Side-chain replacements in a minibinder against a NifU domain protein

The target is the NIF system FeS cluster assembly NifU N-terminal domain-containing protein from Actinomycetota.

Target sequence: MRLEQMYQEVILDHYKNPQHKGLRDPFDSEVHHVNPSCGDELTLRVRLSADGETVEDVSYEAVGCSISQASTSVMAEEIVGRPVAEAMVKLQEFEKMIVSRGQEEGDEDIIGDGVAFSGVAKYPARVKCALLGWKAFQAATAEALEEK

Starting minibinder sequence: DKEAALIVRAQKRRLERLRARLKRKGKTGGEELIRKAKEFLAKKNRGSLSSEEDDKLDAIIEEIKKIADQ

Modelled complex:
């Protein structure tokens, strides 16, 4: 199996079997993000530890294209249970790859299955689709930290 | 080979998602298949997996997926 085929299967698996999907209580912050060019809509919740240092849960409901839904699933899988500082490093690495117009492959050690989206970065119309969940997580986490 | 290592690591993450799905659904009968798949993936990571063994690995992963999807 070639790497490109494996990446397509990773995206399909996350789309068909999303990780951490479904809105859950309790939560610290909830945000609503849309990407009208893809018809994407996302409601995302974050629960942090009491000291605000660990992402205890990410939950969400989503409609839209396969790219936005699969990317949100990958993000949740990478982030849940991790320190907030580590989650932000993962977000920075994923965004760097996605906005590179295909010039950055991404660091698999940092973003895991997120590297499967390196080919999506070549399509400017799909960049916002791929970032929707990650940006929603960033916004929700910032809001949650402000309330602590 | 860098590409081969990336494929092995992606297959390991896929296998862990399958394991979690089996557990969440209360499915039995997949535990031994998962152990065998992990053994083959370890051999593949070392570069010692034969072509025949790689075909068996693919078949095992598909069988686990079928159990998880029932």

None of these binders has been made or tested, so every structure and every effect on binding is a prediction.

The first candidate makes two replacements in the binder's first helix, Leu6Ile and Arg9Lys, and is predicted to bind better than the starting design. Ile6 rests against target Leu3 and Glu108, as the leucine did. Lys9 keeps the arginine's salt bridge to target Glu108 and adds one to Asp109. That pairing may explain the gain, but neither replacement is tried alone. Both are carried forward in what is now the current lead.

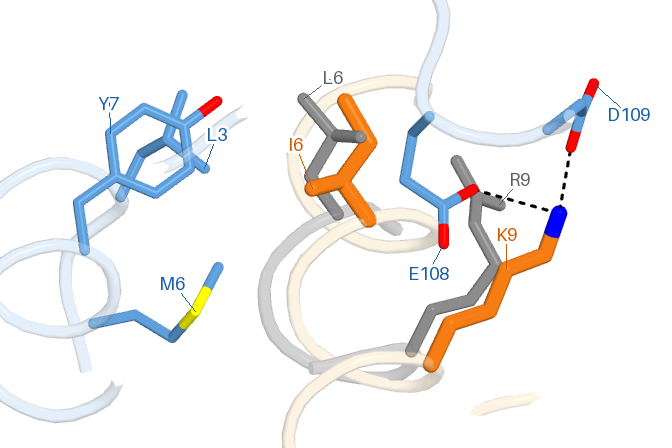
Leu6Ile and Arg9Lys near target Leu3, Glu108 and Asp109, with old side chains gray, new ones orange and target residues blue. Here and below, any dashes link polar atoms that lie close in one sampled model; the discussion ignores those that don't recur across predictions.

Arg21Ser in the first helix, together with Asp58Leu in the third, is expected to leave affinity about the same. Serine gives up the arginine's salt bridge to target Asp13 and hydrogen bond to Asn17, while Leu58 still lies against target Met1. Binder Arg14 and Arg24 pick up Asp13 and Asn17 respectively, which may offset the loss. The current lead stays.

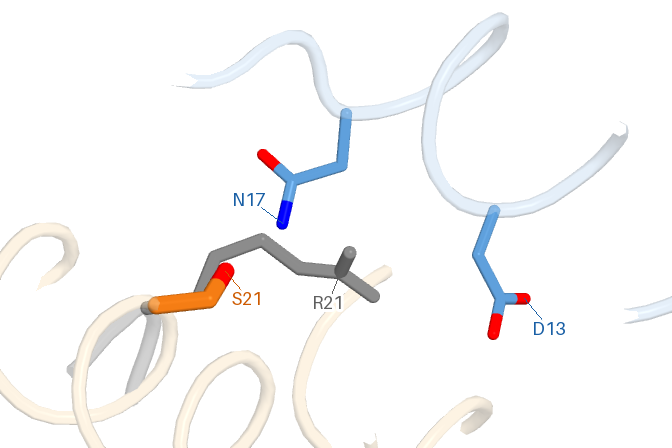
Arg21Ser beside target Asp13 and Asn17.

With Arg13Asn and Arg17Gln, both in the first helix, the binder is predicted to bind far worse. In the current lead, Arg13 forms salt bridges with target Glu108 and Asp113, and Arg17 with target Asp13, Glu77 and Asp113. The candidate cannot be placed reliably on the target, but shorter, neutral amides would plausibly be poor partners for so many carboxylates.

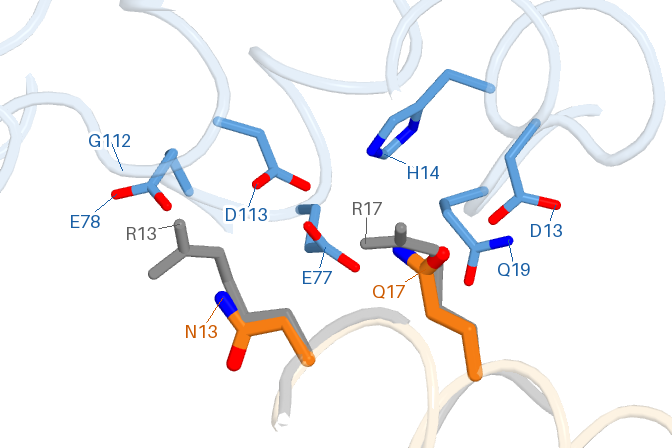
Arg13Asn and Arg17Gln laid onto the current lead's pose, near target Asp13, His14, Glu77 and Asp113.

Ala5Arg performs about as well as the current lead in silico. The alanine, early in the first helix, has no lasting contact with the target, whereas arginine forms a salt bridge with target Asp109. A new ion pair therefore need not improve the prediction, and this candidate is not kept.

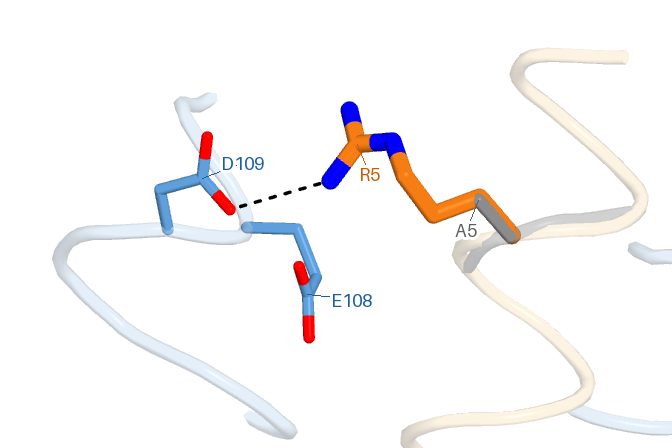
Ala5Arg near target Glu108 and Asp109.

Combining Ile7Glu with Arg17Lys is expected to reduce affinity greatly, and no dependable model of the complex emerges. The first replacement puts a charge where isoleucine touched the hydrophobic target Leu3. The second keeps a positive charge but removes the branched guanidinium group, which can hydrogen bond in several directions at once. Either or both could be responsible.

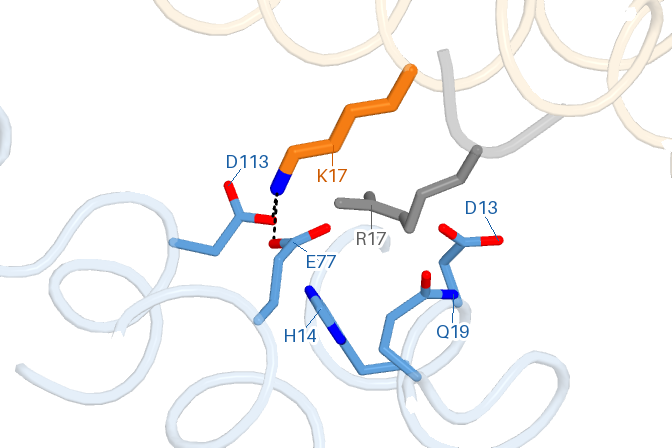
Arg17Lys among target Asp13, His14, Gln19, Glu77 and Asp113.

A candidate carrying Ala4Thr, Ala5Arg and Gly30Ala outperforms the current lead in silico. Arg5 again pairs with target Asp109, while binder Arg21 loses its salt bridge to target Asp13. Binder positions 4 and 30 make no stable contact before or after. Since Ala5Arg alone made little difference, the contacts do not explain the gain. Alanine in place of glycine might steady the second helix, but that is conjecture. All three replacements enter the current lead.

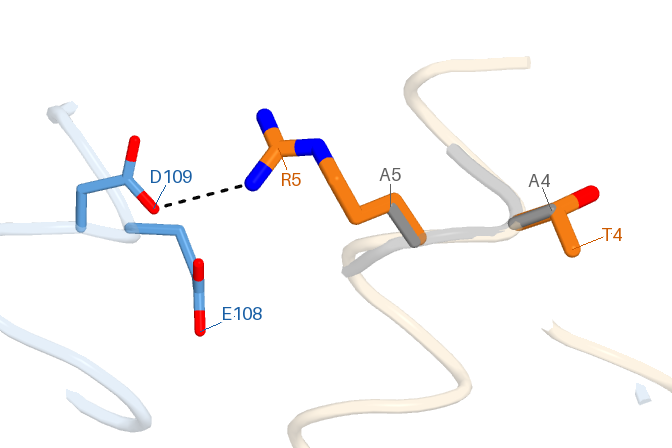
Ala4Thr and Ala5Arg with target Glu108 and Asp109.

Lys9Glu is expected to hurt badly. Lysine pairs with target Glu108 and Asp109, but glutamate makes neither salt bridge and only grazes Glu108. Binder Ile6 also loses target Leu3, and binder Arg14 loses target Glu9. As the only replacement, it ties the loss to position 9, most likely because a negative charge now faces an acidic patch.

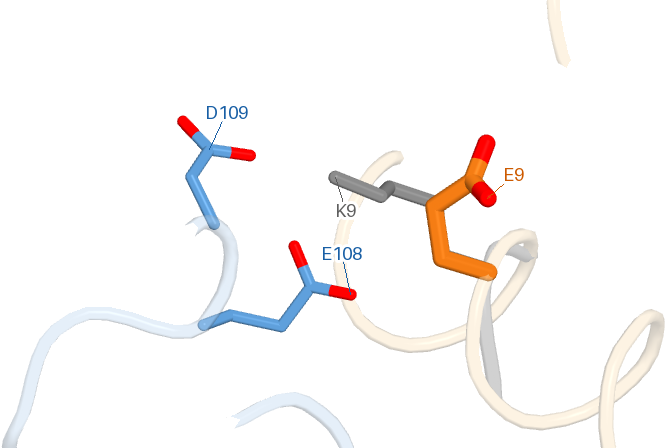
Lys9Glu opposite target Glu108 and Asp109.

Together, Ile6Thr, Arg17Gln and Asp54Ile give a candidate predicted to bind much worse. Thr6 keeps target Leu3 but loses Glu108. Gln17 merely leans on target Glu77, with none of the arginine's salt bridges. In the third helix, Ile54 cannot make the aspartate's hydrogen bond to the backbone of target Met1. The whole binder shifts and its other ion pairs rearrange. Losing Arg17 seems the likeliest cause, though this candidate does not isolate it.

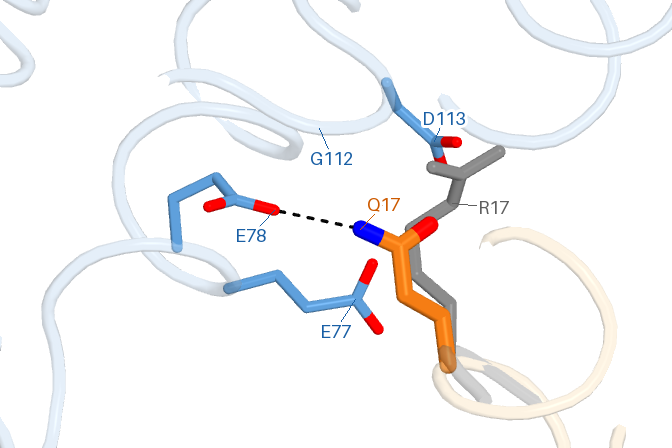
Arg17Gln near target Glu77, Glu78, Gly112 and Asp113, with the old binder laid onto the new pose.

The pair Lys9Tyr and Arg21Ser underperforms in silico by a wide margin. Tyrosine still lies against target Glu108, but the salt bridges to Glu108 and Asp109 are gone, and Ser21 drops the hydrogen bond to target Asn17. Arg21Ser was tolerated earlier in a different combination, so suspicion falls on the bulky, uncharged ring at position 9.

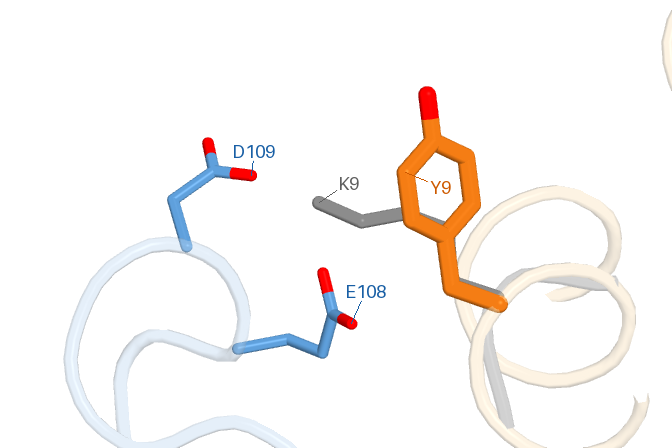
Lys9Tyr beside target Glu108 and Asp109.

On its own, Arg17Met is expected to reduce affinity sharply. Besides bridging target Asp13, Glu77 and Asp113, the arginine hydrogen bonds to target His14 and sits against His14 and Gln19. With methionine, the binder has no trustworthy placement. Methionine is also long and flexible, which suggests that this site needs charge and hydrogen bond donors as well as reach.

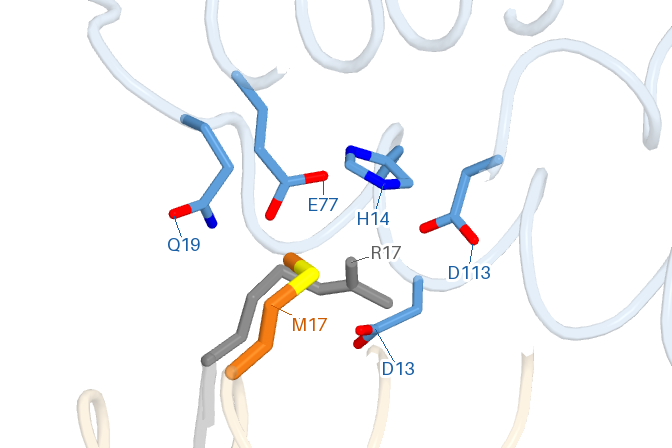
Arg17Met among target Asp13, His14, Gln19, Glu77 and Asp113.

With Lys9His, predicted binding is essentially unchanged. Histidine stays against target Glu108 and hydrogen bonds to it, in place of the salt bridges to Glu108 and Asp109. A full positive charge thus seems dispensable here if a polar bond to Glu108 survives, something neither glutamate nor tyrosine provided. The current lead keeps lysine.

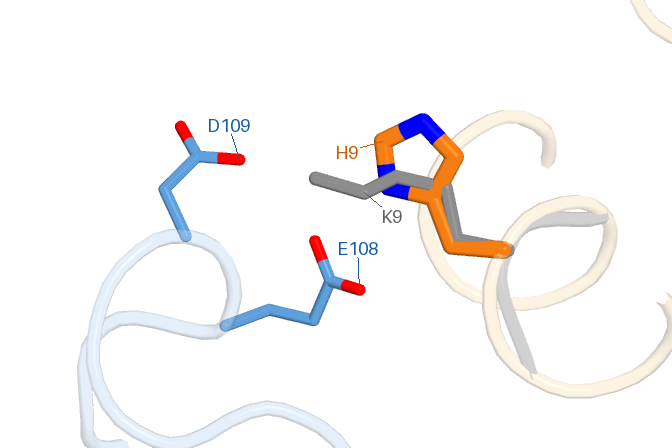
Lys9His next to target Glu108 and Asp109.

Arg13Lys with Arg21Tyr is expected to hurt severely. Arg13 bridges target Glu108 and Asp113 while lying over Gly112, whereas lysine pairs with target Glu78 instead. Tyr21 only brushes target Asn17, without the former hydrogen bond. Positive charge alone apparently does not reproduce the contacts of Arg13, although the tyrosine may share in the loss.

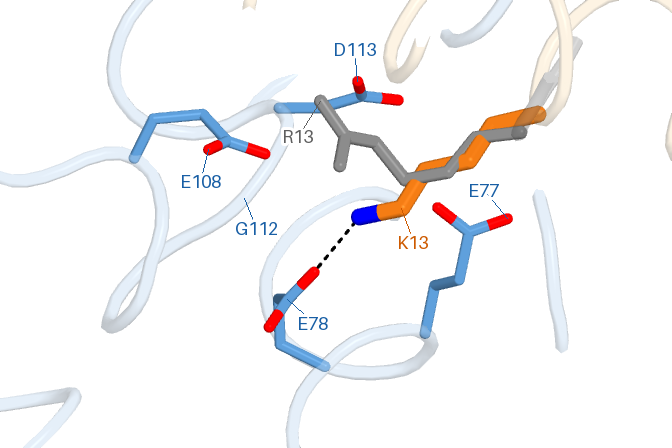
Arg13Lys with target Glu78, Glu108, Gly112 and Asp113.

The Glu3Trp candidate is predicted to bind worse. Near the start of the first helix, tryptophan touches target Leu3 as glutamate did. Binder Ile6, however, loses its own contact with Leu3, while binder Lys2 gains a salt bridge to target Glu105. The large ring may disturb the local fit.

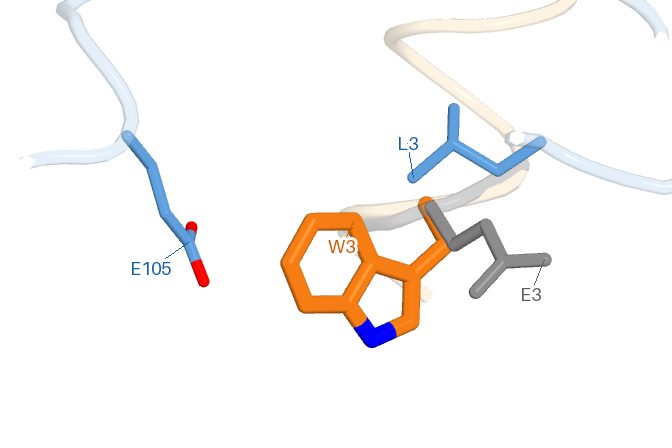
Glu3Trp near target Leu3 and Glu105.

Ala10Leu plus Asp54Val roughly matches the current lead in silico. In the first helix, Ala10 touches only target Met6, while leucine also reaches Tyr7, Val10 and Asp113. Val54 forfeits the hydrogen bond to the backbone of target Met1. A gain and a loss may be cancelling, and the pair is not adopted.

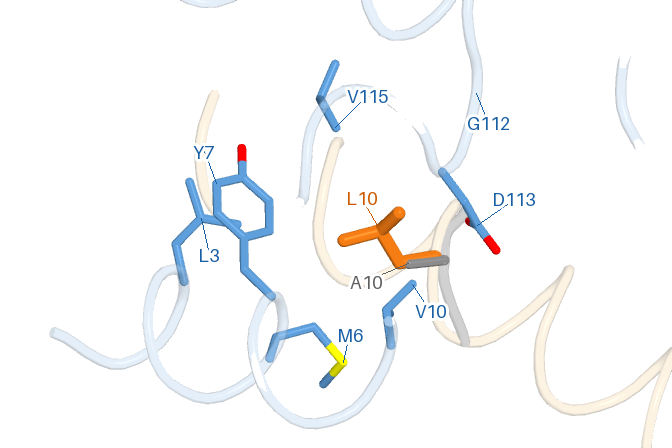
Ala10Leu with target Leu3, Met6, Tyr7, Val10 and Asp113.

Ala10Leu alone is expected to enhance affinity. Leucine contacts target Met6, Tyr7 and Asp113, probably filling a largely hydrophobic space that alanine leaves open. Binder Gln11 now meets target Met6, and binder Arg14 gains contact with target Val10 and a salt bridge to Asp13. This candidate becomes the current lead. It differs from the previous candidate only in retaining Asp54, which suggests that the aspartate's hydrogen bond is worth keeping.

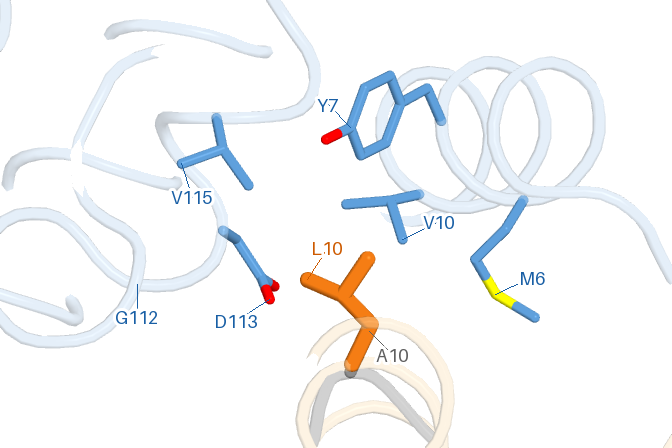
Ala10Leu with target Met6, Tyr7, Val10 and Asp113.

The combination of Arg13Val, Arg21Thr and Asp58Tyr is predicted to bind far worse. The short, nonpolar Val13 scarcely reaches target Asp113 and loses the salt bridges to it and to Glu108. Thr21 lets go of target Asn17, and Tyr58 stays against target Met1 without the aspartate's backbone hydrogen bond. Positions 21 and 58 have tolerated change before, making Arg13Val the main suspect.

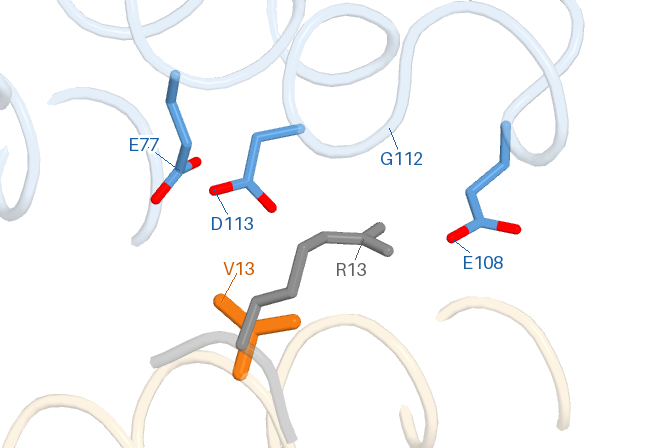
Arg13Val near target Glu77, Glu108, Gly112 and Asp113.

Leu10Glu underperforms heavily in silico, leaving the binder's position on the target uncertain. The leucine sits against target Met6, Tyr7 and Asp113. A glutamate there would presumably have to shed water to fit among hydrophobic side chains, and would also face the like charge of Asp113.

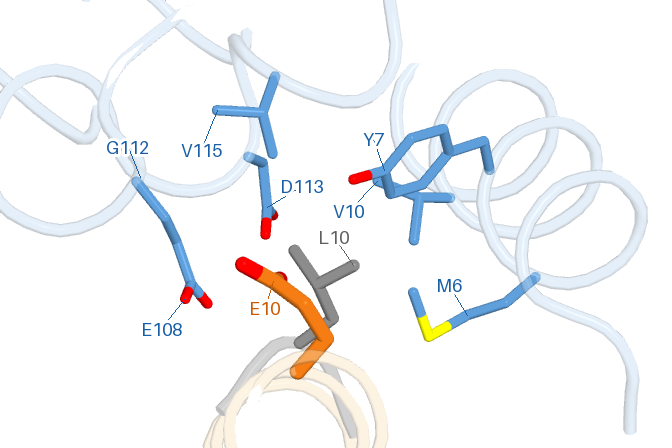
Leu10Glu among target Met6, Tyr7, Val10 and Asp113.

Introducing Gln11Tyr, Arg13Glu and Asp58Gly is expected to reduce affinity greatly. Tyr11 keeps target Met6 and adds Met1, while Gly58 loses its hold on Met1. Glu13 gives up the arginine's salt bridges and brings a negative charge close to target Glu77. Binder Lys9 and Arg14 also lose salt bridges, to target Glu108 and Asp13 respectively. The charge reversal is a plausible cause, but the other replacements may contribute.

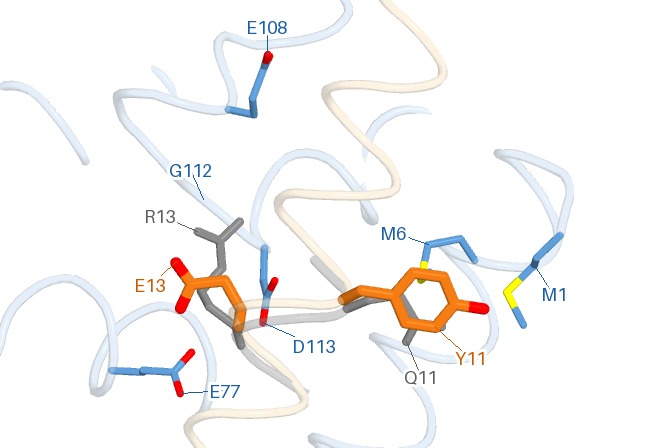
Arg13Glu and Gln11Tyr with target Met1, Met6, Glu77, Glu108 and Asp113.

The best design overall carries Ala4Thr, Ala5Arg, Leu6Ile, Arg9Lys, Ala10Leu and Gly30Ala. It is predicted to bind far better than the starting design, and its interface is modelled with confidence.

Final sequence: DKETRIIVKLQKRRLERLRARLKRKGKTGAEELIRKAKEFLAKKNRGSLSSEEDDKLDAIIEEIKKIADQ

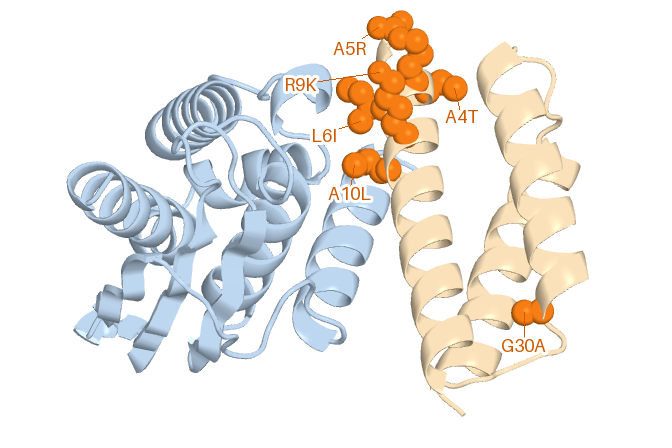
The final complex, with the target pale blue, the binder pale orange and side chains that differ from the start as orange spheres.

Against this target, the predictions favor a first helix that offers positive side chains to the acidic surface and hydrophobic ones to the target's N-terminal helix. They favor arginine at binder position 17, facing target Asp13, Glu77 and Asp113, and at position 13, facing target Glu108 and Asp113. Every candidate that replaces either fares far worse, even with lysine, although only Arg17Met is tried alone. Binder position 9 appears to need a salt bridge or hydrogen bond to target Glu108, with lysine and histidine serving about equally.

For the hydrophobic part, the predictions favor leucine over alanine at binder position 10, against target Met6 and Tyr7, while binder Ile6 and Ile7 cover target Leu3. In support, binder Arg14 pairs with target Glu9 and Asp13, and binder Asp54 holds the backbone of target Met1. Binder positions 21 and 58 seem more forgiving. The predictions argue against acidic residues at positions 9 and 10, and probably 13, against tryptophan at position 3, and, less certainly, against tyrosine at position 9.